# Mutating a helical minibinder against a bacterial DUF177 protein

A loop methionine, flanked by a proline and a glutamine, is the most distinctive residue of this site on a bacterial DUF177 domain-containing protein. The site also includes a leucine-rich helical segment and an acidic loop. All structures and binding effects described here were computed, and none was measured.

Target sequence: MLIQVQMVPEDHPLSISFAIPAVFLNHNLQSAVVDMPLLFEHPIKCDVKLRKVFDDIFVQAKITGSTCPQCDRCLMPFDFDISQETQFTCQPIVGNHEVDEDEDLYYFQGLELDLAPILREIVLLGLPMQYICDQACQGLCSDCGEKLDQVGTCGQCQKNTIFPQKTLRV

Starting binder, 70 residues with two helices joined by a loop: NESESVRELRRRRLRRFLRRMIRFMAMIMELFGELQEMAKKGGRKSSRKILRKIMKLLMKFIEFLKEMIQ

Backbone model:
Amino acid sequence: MLIQVQMVPEDHPLSISFAIPAVFLNHNLQSAVVDMPLLFEHPIKCDVKLRKVFDDIFVQAKITGSTCPQCDRCLMPFDFDISQETQFTCQPIVGNHEVDEDEDLYYFQGLELDLAPILREIVLLGLPMQYICDQACQGLCSDCGEKLDQVGTCGQCQKNTIFPQKTLRV
Amino acid sequence: NESESVRELRRRRLRRFLRRMIRFMAMIMELFGELQEMAKKGGRKSSRKILRKIMKLLMKFIEFLKEMIQ
Repeated sequence: MLIQVQMVPEDHPLSISFAIPAVFLNHNLQSAVVDMPLLFEHPIKCDVKLRKVFDDIFVQAKITGSTCPQCDRCLMPFDFDISQETQFTCQPIVGNHEVDEDEDLYYFQGLELDLAPILREIVLLGLPMQYICDQACQGLCSDCGEKLDQVGTCGQCQKNTIFPQKTLRV
Repeated sequence: NESESVRELRRRRLRRFLRRMIRFMAMIMELFGELQEMAKKGGRKSSRKILRKIMKLLMKFIEFLKEMIQ
């Protein structure tokens, strides 16, 4: 999303809503060696508020969308909701002064600010590494591989597994 | 037969793990690419920001591995 810097007001927030395409989000996340499902099947919605202070642009963003991972307990694909709120500052580059340690400070050149790469990075870095479809998910039966019910009982096996299910969660 | 069902379950878990690892490595490689470009421009302090992002991803992946072992 390209923002014309001169259009950002100083005295009140400018509110913009836009979507980041799934193709852009998925860029570089596929492998030619292994067939992988796409991490994002739908665009991600971004609602942003922009305010300029001197030459700096302060951004408040609400990011909503979904990804479709496999559950780490039952291995079934499910929709994982993304809802993130973040704030960051965009600062113009003057000369070659890239001297920033702050995670919430980004740079841009010229009179156009592109928010999409920044928001893509925030989304990707904010994703969990472990996905659970439901807090009540008990995973899979150690004997037959079928999904356990909400109390941990396998309806396919008449066996009541007493052992911890650590091996099934992997 | 029980042996085949258990083996198929292990294959599904392994495939999930490999897909997660490949995606993690892709994100790490992207950040390393950014680090390399910043090094060409001589921006040492910008490199620390990228390194911190890499460390955060590594910590998340380590937690994922701990859950798999348990």

Each design was compared with the reference, the best binder up to that point. Mutations always refer to the binder, and the residues they contact belong to the target.

## 1. Ser5Asn and Lys53Met

Ser5, in the first helix, grazed Cys144. Lys53, in the second, lay against Leu125 and formed a salt bridge with Glu121. Predicted affinity fell sharply, and the model found no reliable binding arrangement. Methionine cannot keep the salt bridge, a plausible cause, although the mutations were not separated.

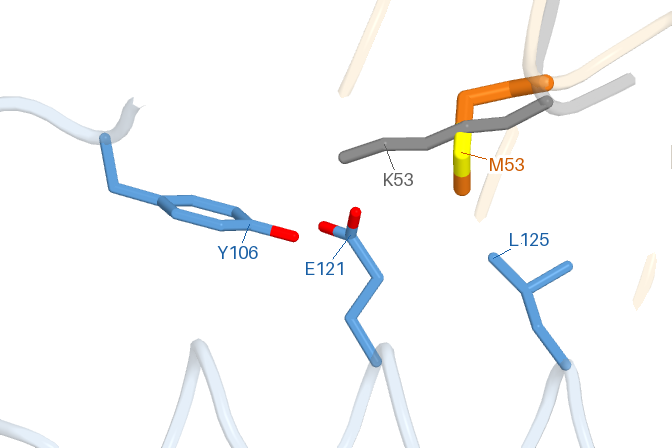
Lys53Met near target Tyr106, Glu121 and Leu125, with the old side chain gray, the new one orange and target residues blue. In every panel, a dashed line is a polar contact in that particular model; a bond that most other predictions lack is treated as absent in the text.

## 2. Arg23His

Arg23, in the first helix, rested on Met36 and Leu39 and hydrogen-bonded to the Pro37 backbone. The variant was much less likely to bind, by the model. Histidine kept only the Leu39 contact, and binder Arg20 and Lys60 lost their packing on Met129. The shorter side chain probably could not reach the backbone.

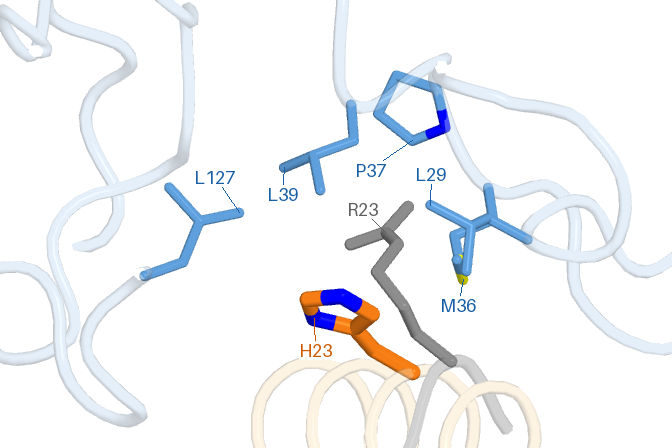
Arg23His near target Met36, Pro37 and Leu39.

## 3. Gly43Leu

Gly43, in the connecting loop, had no lasting target contact. Predicted affinity rose, and this design became the reference. Leucine packed against Asn96 and Glu98, while the backbone of binder Arg44 and Lys45 gained hydrogen bonds to Glu98. Replacing flexible glycine may have settled this segment against the target's acidic loop.

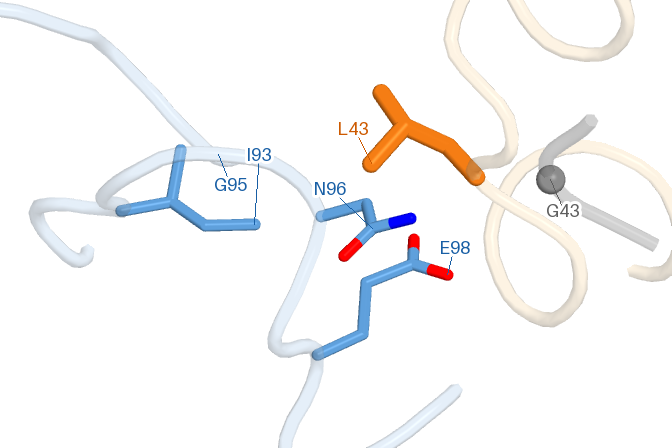
Gly43Leu near target Ile93, Asn96 and Glu98.

## 4. Leu9Lys and Arg19Tyr

In the first helix, Leu9 touched Leu140, while Arg19 lay on Met36 and Pro37 and hydrogen-bonded to the Asp35 backbone. Predicted affinity was higher, and both mutations were carried forward in a new reference. Lys9 packed on Leu75 and Leu140 and bonded to the Gly145 backbone. Tyr19 kept arginine's contacts and added Val34. Both side chains offer a nonpolar surface with a polar tip, which may suit these loops, but their separate contributions are unknown.

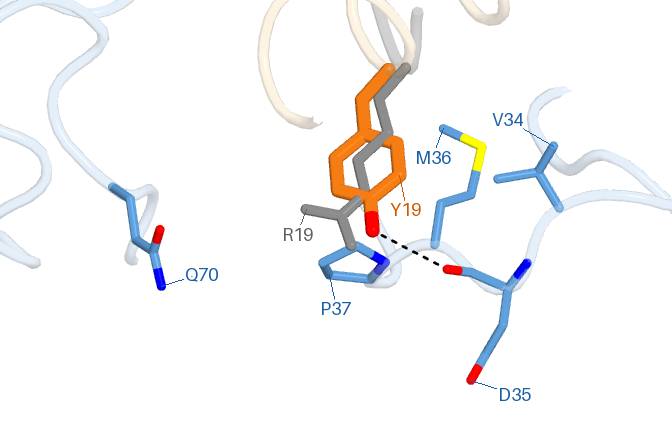
Arg19Tyr near target Val34, Asp35, Met36 and Pro37.

## 5. Arg12Lys and Ile22Leu

Arg12 leaned on Leu75, and Ile22, further along the first helix, on Ser31, Val34 and Met36. Predicted affinity was essentially unchanged, so the reference stood. Lys12 retained Leu75, and Leu22 gave up only Ser31. These conservative exchanges apparently preserved the nonpolar packing.

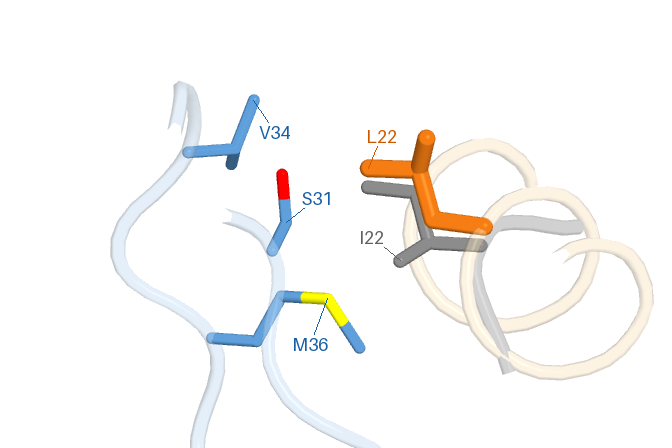
Ile22Leu near target Ser31, Val34 and Met36.

## 6. Leu18Met and Arg52Glu

Leu18, in the first helix, skimmed Val34. Arg52, in the second, made a salt bridge and a backbone hydrogen bond with Glu101. The pair was about as likely to bind, by the model, and was not kept. Met18 settled on Val34, whereas Glu52 had no stable partner. Either the salt bridge mattered little or the new packing offset its loss.

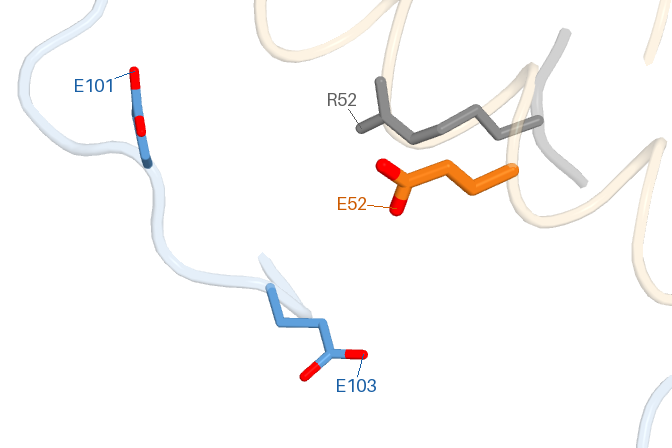
Arg52Glu near target Glu101 and Glu103.

## 7. Arg13Met and Glu67Ser

Arg13, in the first helix, packed against Leu75 and Leu168. Glu67, near the binder's C terminus, brushed Gln130 and Arg169. Predicted affinity held steady, and the reference remained. Met13 kept both leucines, suggesting that chain length mattered more than charge, and Ser67 stayed peripheral.

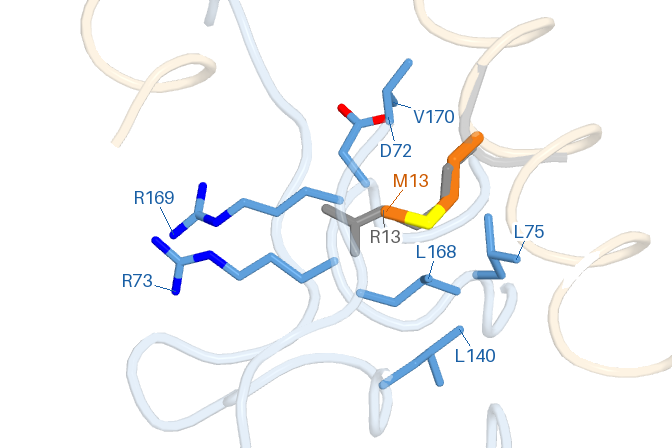
Arg13Met near target Leu75 and Leu168.

## 8. Phe61Arg

Phe61, in the second helix, sat against Met129. A large fall in predicted affinity followed. Arginine still reached Met129, but binder Met27 lost Leu125. A charged group probably substituted poorly for an aromatic ring beside methionine, and may also have disturbed packing between the binder's helices.

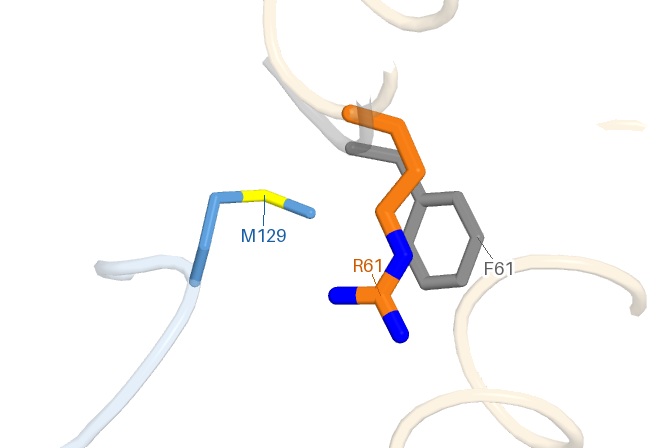
Phe61Arg near target Met129.

## 9. Arg12Val and Met68Tyr

Arg12 touched Leu75, and Met68, late in the second helix, only grazed Arg169. Predicted affinity hardly moved, and neither mutation was retained. Valine maintained the Leu75 contact without a charge. Tyr68 packed on Val170, the last residue of the target sequence, which may be too mobile to offer much.

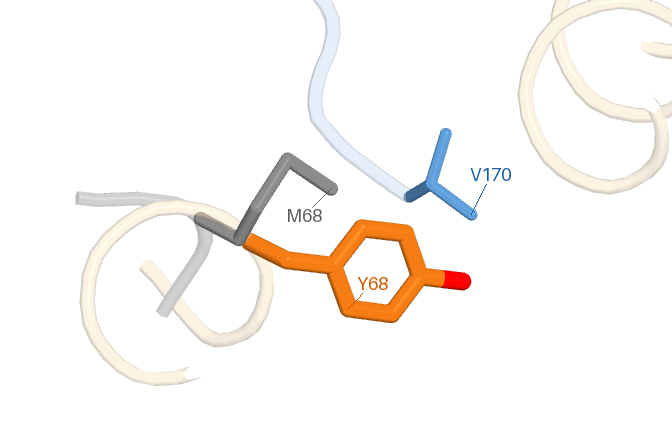
Met68Tyr near target Val170.

## 10. Ser46Ala

Ser46, early in the second helix, hydrogen-bonded to Glu98 through its side chain and backbone. The model gave a similar likelihood of binding, leaving the reference in place. Alanine lost those bonds but packed on Tyr107, as did binder Met38 and Leu43. Nonpolar contact may have compensated for the polar bonds.

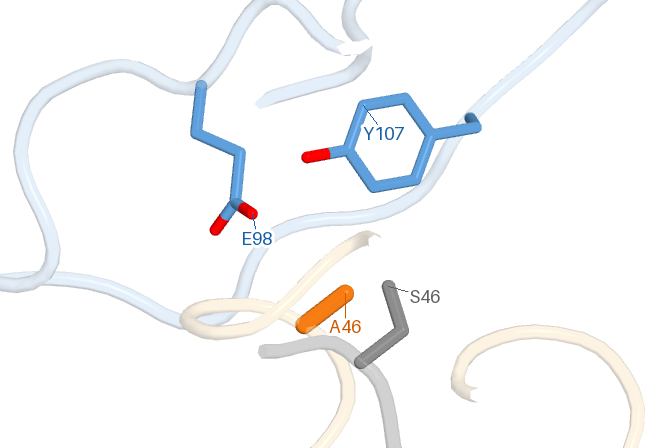
Ser46Ala near target Glu98 and Tyr107.

## 11. Glu30Asn and Lys60Glu

Glu30, in the first helix, formed a salt bridge with Arg120. Lys60, in the second, lay on Met129 and hydrogen-bonded to the backbone of Leu125 and Leu127. Predicted affinity was far lower, and the binder could not be placed with confidence. Asparagine lacks the charge to pair with Arg120, and glutamate cannot donate hydrogen bonds to backbone carbonyls. Either change could have been responsible.

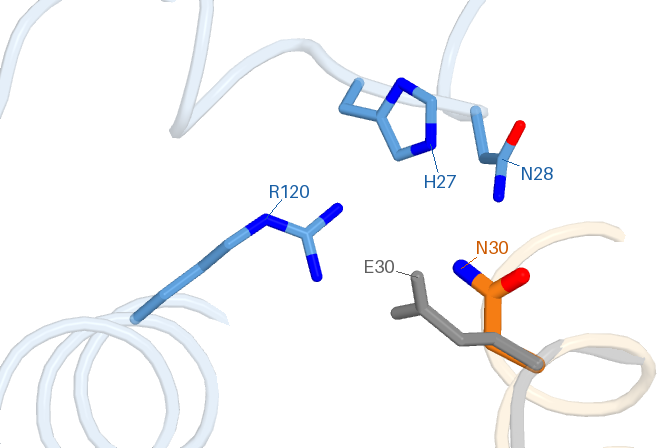
Glu30Asn, overlaid on the reference pose, near target His27, Asn28 and Arg120.

## 12. Ser5Asp and Leu31His

Ser5 now hydrogen-bonded to the Cys144 backbone, and Leu31, also in the first helix, lightly touched Glu121 and Leu125. Predicted affinity fell. Asp5 lost the hydrogen bond, His31 remained marginal, and binder Met27 lost Leu125. The missing bond or a polar ring near the hydrophobic patch could explain the fall.

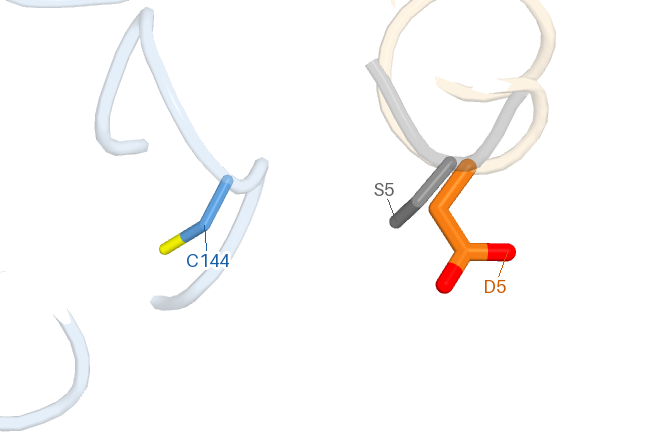
Ser5Asp near target Cys144.

## 13. Glu34Lys

Glu34, in the first helix, sat close to the like charge of Glu121. Predicted affinity stayed level, and the mutation was not adopted. Lysine did form a salt bridge with Glu121. That acid already had a partner in binder Lys53, perhaps leaving little to gain.

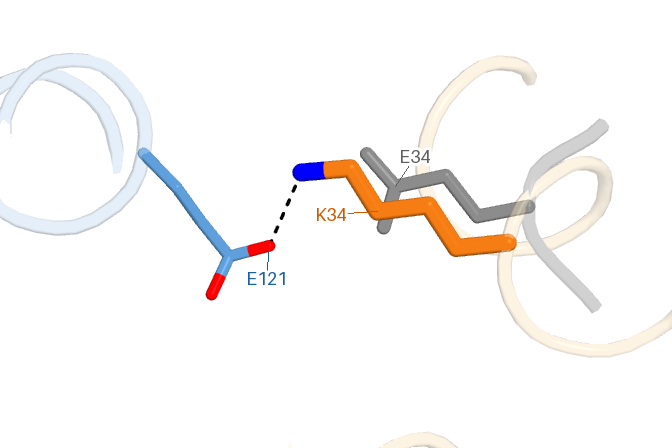
Glu34Lys near target Glu121.

## 14. Leu43Lys and Lys56Ser

Leu43, in the loop, contacted Asn96 and Glu98, and Lys56, in the second helix, made a salt bridge with Glu103. The variant was no more or less likely to bind, by the model, and was set aside. Lys43 still packed on Glu98, while Ser56 made no persistent contact. The loop thus seemed to accept either long side chain, and the Glu103 bridge appeared dispensable.

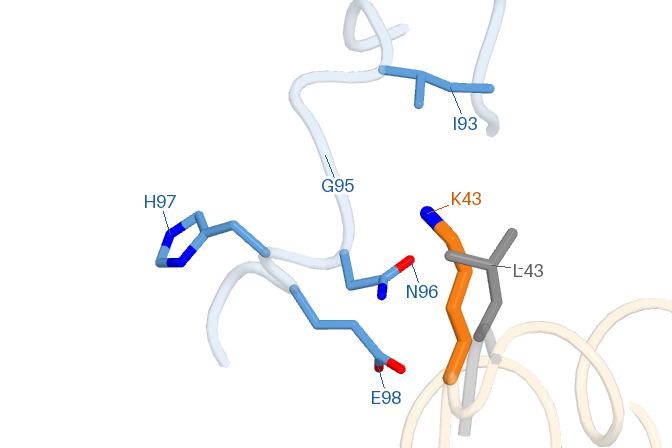
Leu43Lys near target Asn96 and Glu98.

## 15. Arg12Gln

Arg12 rested on Leu75 in the reference. With glutamine, predicted affinity was much the same, and the reference stood. The contact persisted, as it had with lysine and valine, suggesting that this position needed only modest packing.

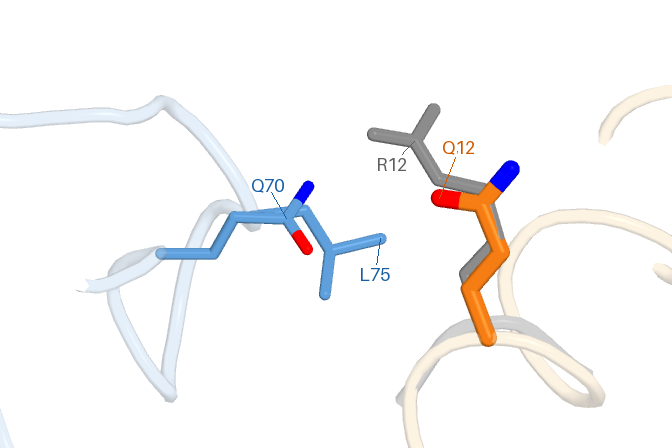
Arg12Gln near target Gln70 and Leu75.

## 16. Lys60Arg

Lys60 packed on Met129 and bonded to the Leu125 and Leu127 backbone. No appreciable change in predicted affinity resulted, and lysine was kept. Arginine reproduced all these contacts. Together with design 11, this suggested a preference for a long, positive hydrogen-bond donor where the target helix ends and its carbonyls are exposed.

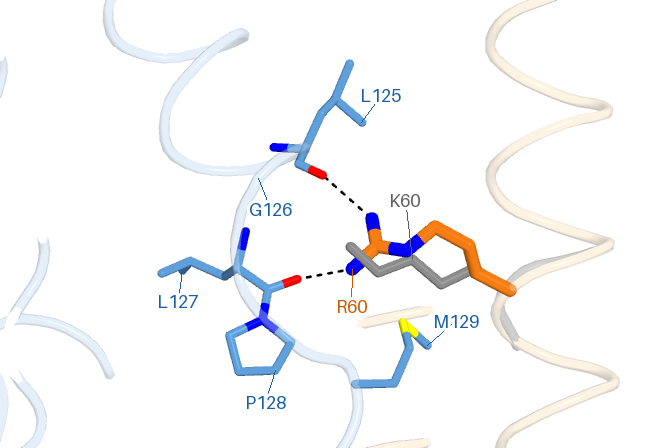
Lys60Arg near target Leu125, Leu127 and Met129.

## 17. Arg23Ile

Arg23 lay across Met36 and Leu39, bonded to the Pro37 backbone. Predicted affinity was lower. Isoleucine touched Leu29 instead, and binder Tyr19 lost its contacts with Asp35 and Pro37. Like histidine, it missed the backbone bond, so arginine's reach and polar tip probably both mattered.

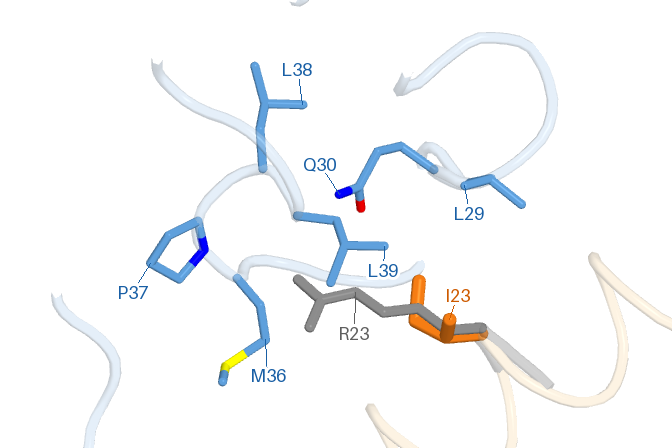
Arg23Ile near target Leu29, Met36, Pro37 and Leu39.

## 18. Arg16Glu

Arg16, in the first helix, packed against Gln70 and hydrogen-bonded to it. Reversing the charge left predicted affinity about the same, and the reference was retained. Glutamate made equivalent contacts, probably because a glutamine amide can both donate and accept hydrogen bonds.

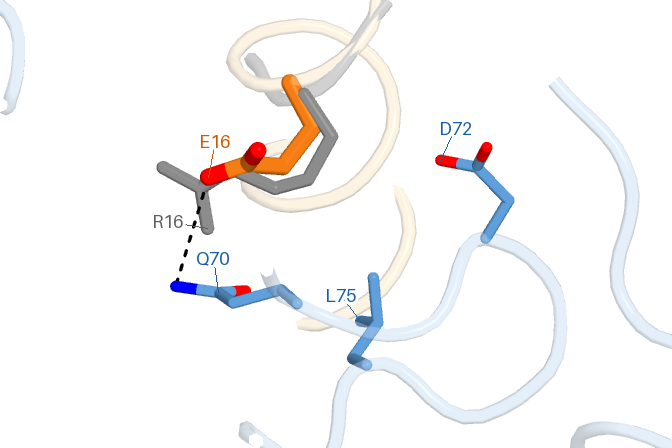
Arg16Glu near target Gln70, Asp72 and Leu75.

## 19. Tyr19Val and Lys53Leu

Tyr19 covered Val34, Met36 and Pro37 and bonded to the Asp35 backbone, while Lys53 paired with Glu121. By the model, this variant was far less likely to bind. Val19 reached only Met36, Leu53 exchanged Glu121 for Leu125, and binder Leu43 lost Asn96 and Glu98. Both designs lacking the Lys53 salt bridge fared much worse, but each carried a second mutation, so its role remained an inference.

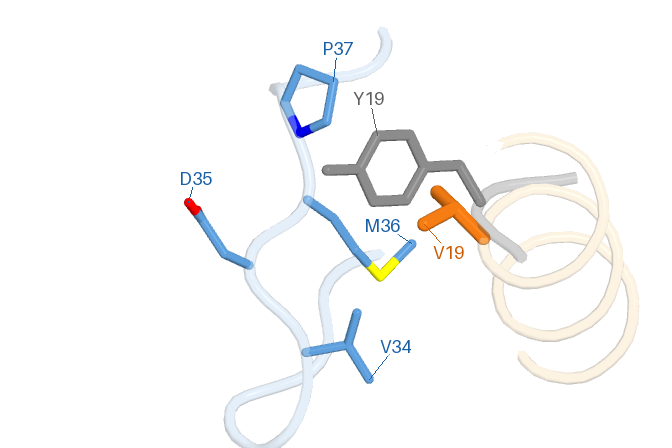
Tyr19Val near target Val34, Asp35, Met36 and Pro37.

## What the predictions favor

Design 4 was the best overall, combining Gly43Leu, Leu9Lys and Arg19Tyr. Its predicted affinity was higher than that of the starting binder, and its interface was modelled with confidence.

Final binder: NESESVREKRRRRLRRFLYRMIRFMAMIMELFGELQEMAKKGLRKSSRKILRKIMKLLMKFIEFLKEMIQ

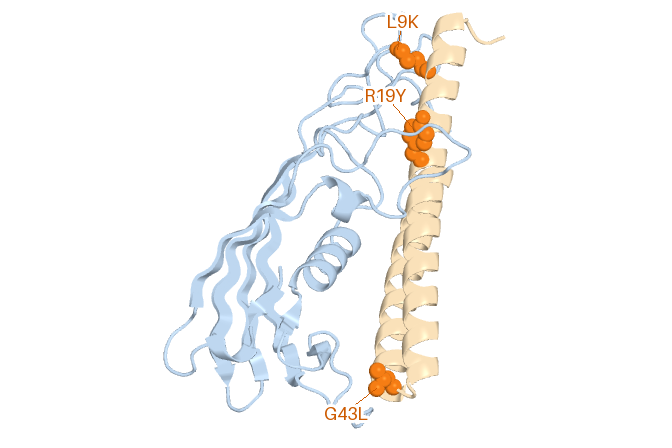
The final complex, with the target pale blue, the binder pale orange and side chains that differ from the start as orange spheres.

The predictions favored long side chains that pack on the target's nonpolar loop residues while bonding to exposed backbone. The clearest case was binder Arg23 at target Met36, Pro37 and Leu39. Binder Tyr19, Lys9, and lysine or arginine at position 60 followed the same pattern. Target Met129 was better served by phenylalanine than by arginine at binder position 61, and the acidic loop by leucine, or probably lysine, than by glycine at position 43.

Paired mutations suggested, less firmly, keeping binder Lys53 opposite target Glu121 and binder Glu30 opposite target Arg120, along with binder Ser5 and Leu31. Binder positions 12, 13, 16, 34, 46, 52 and 56 tolerated the substitutions tried, and an extra salt bridge did not by itself raise predicted affinity. The predictions argued chiefly against shortening binder Arg23 or placing a charge at position 61 and, more tentatively, against a small residue at 19, a nonpolar one at 53 or an acid at 60.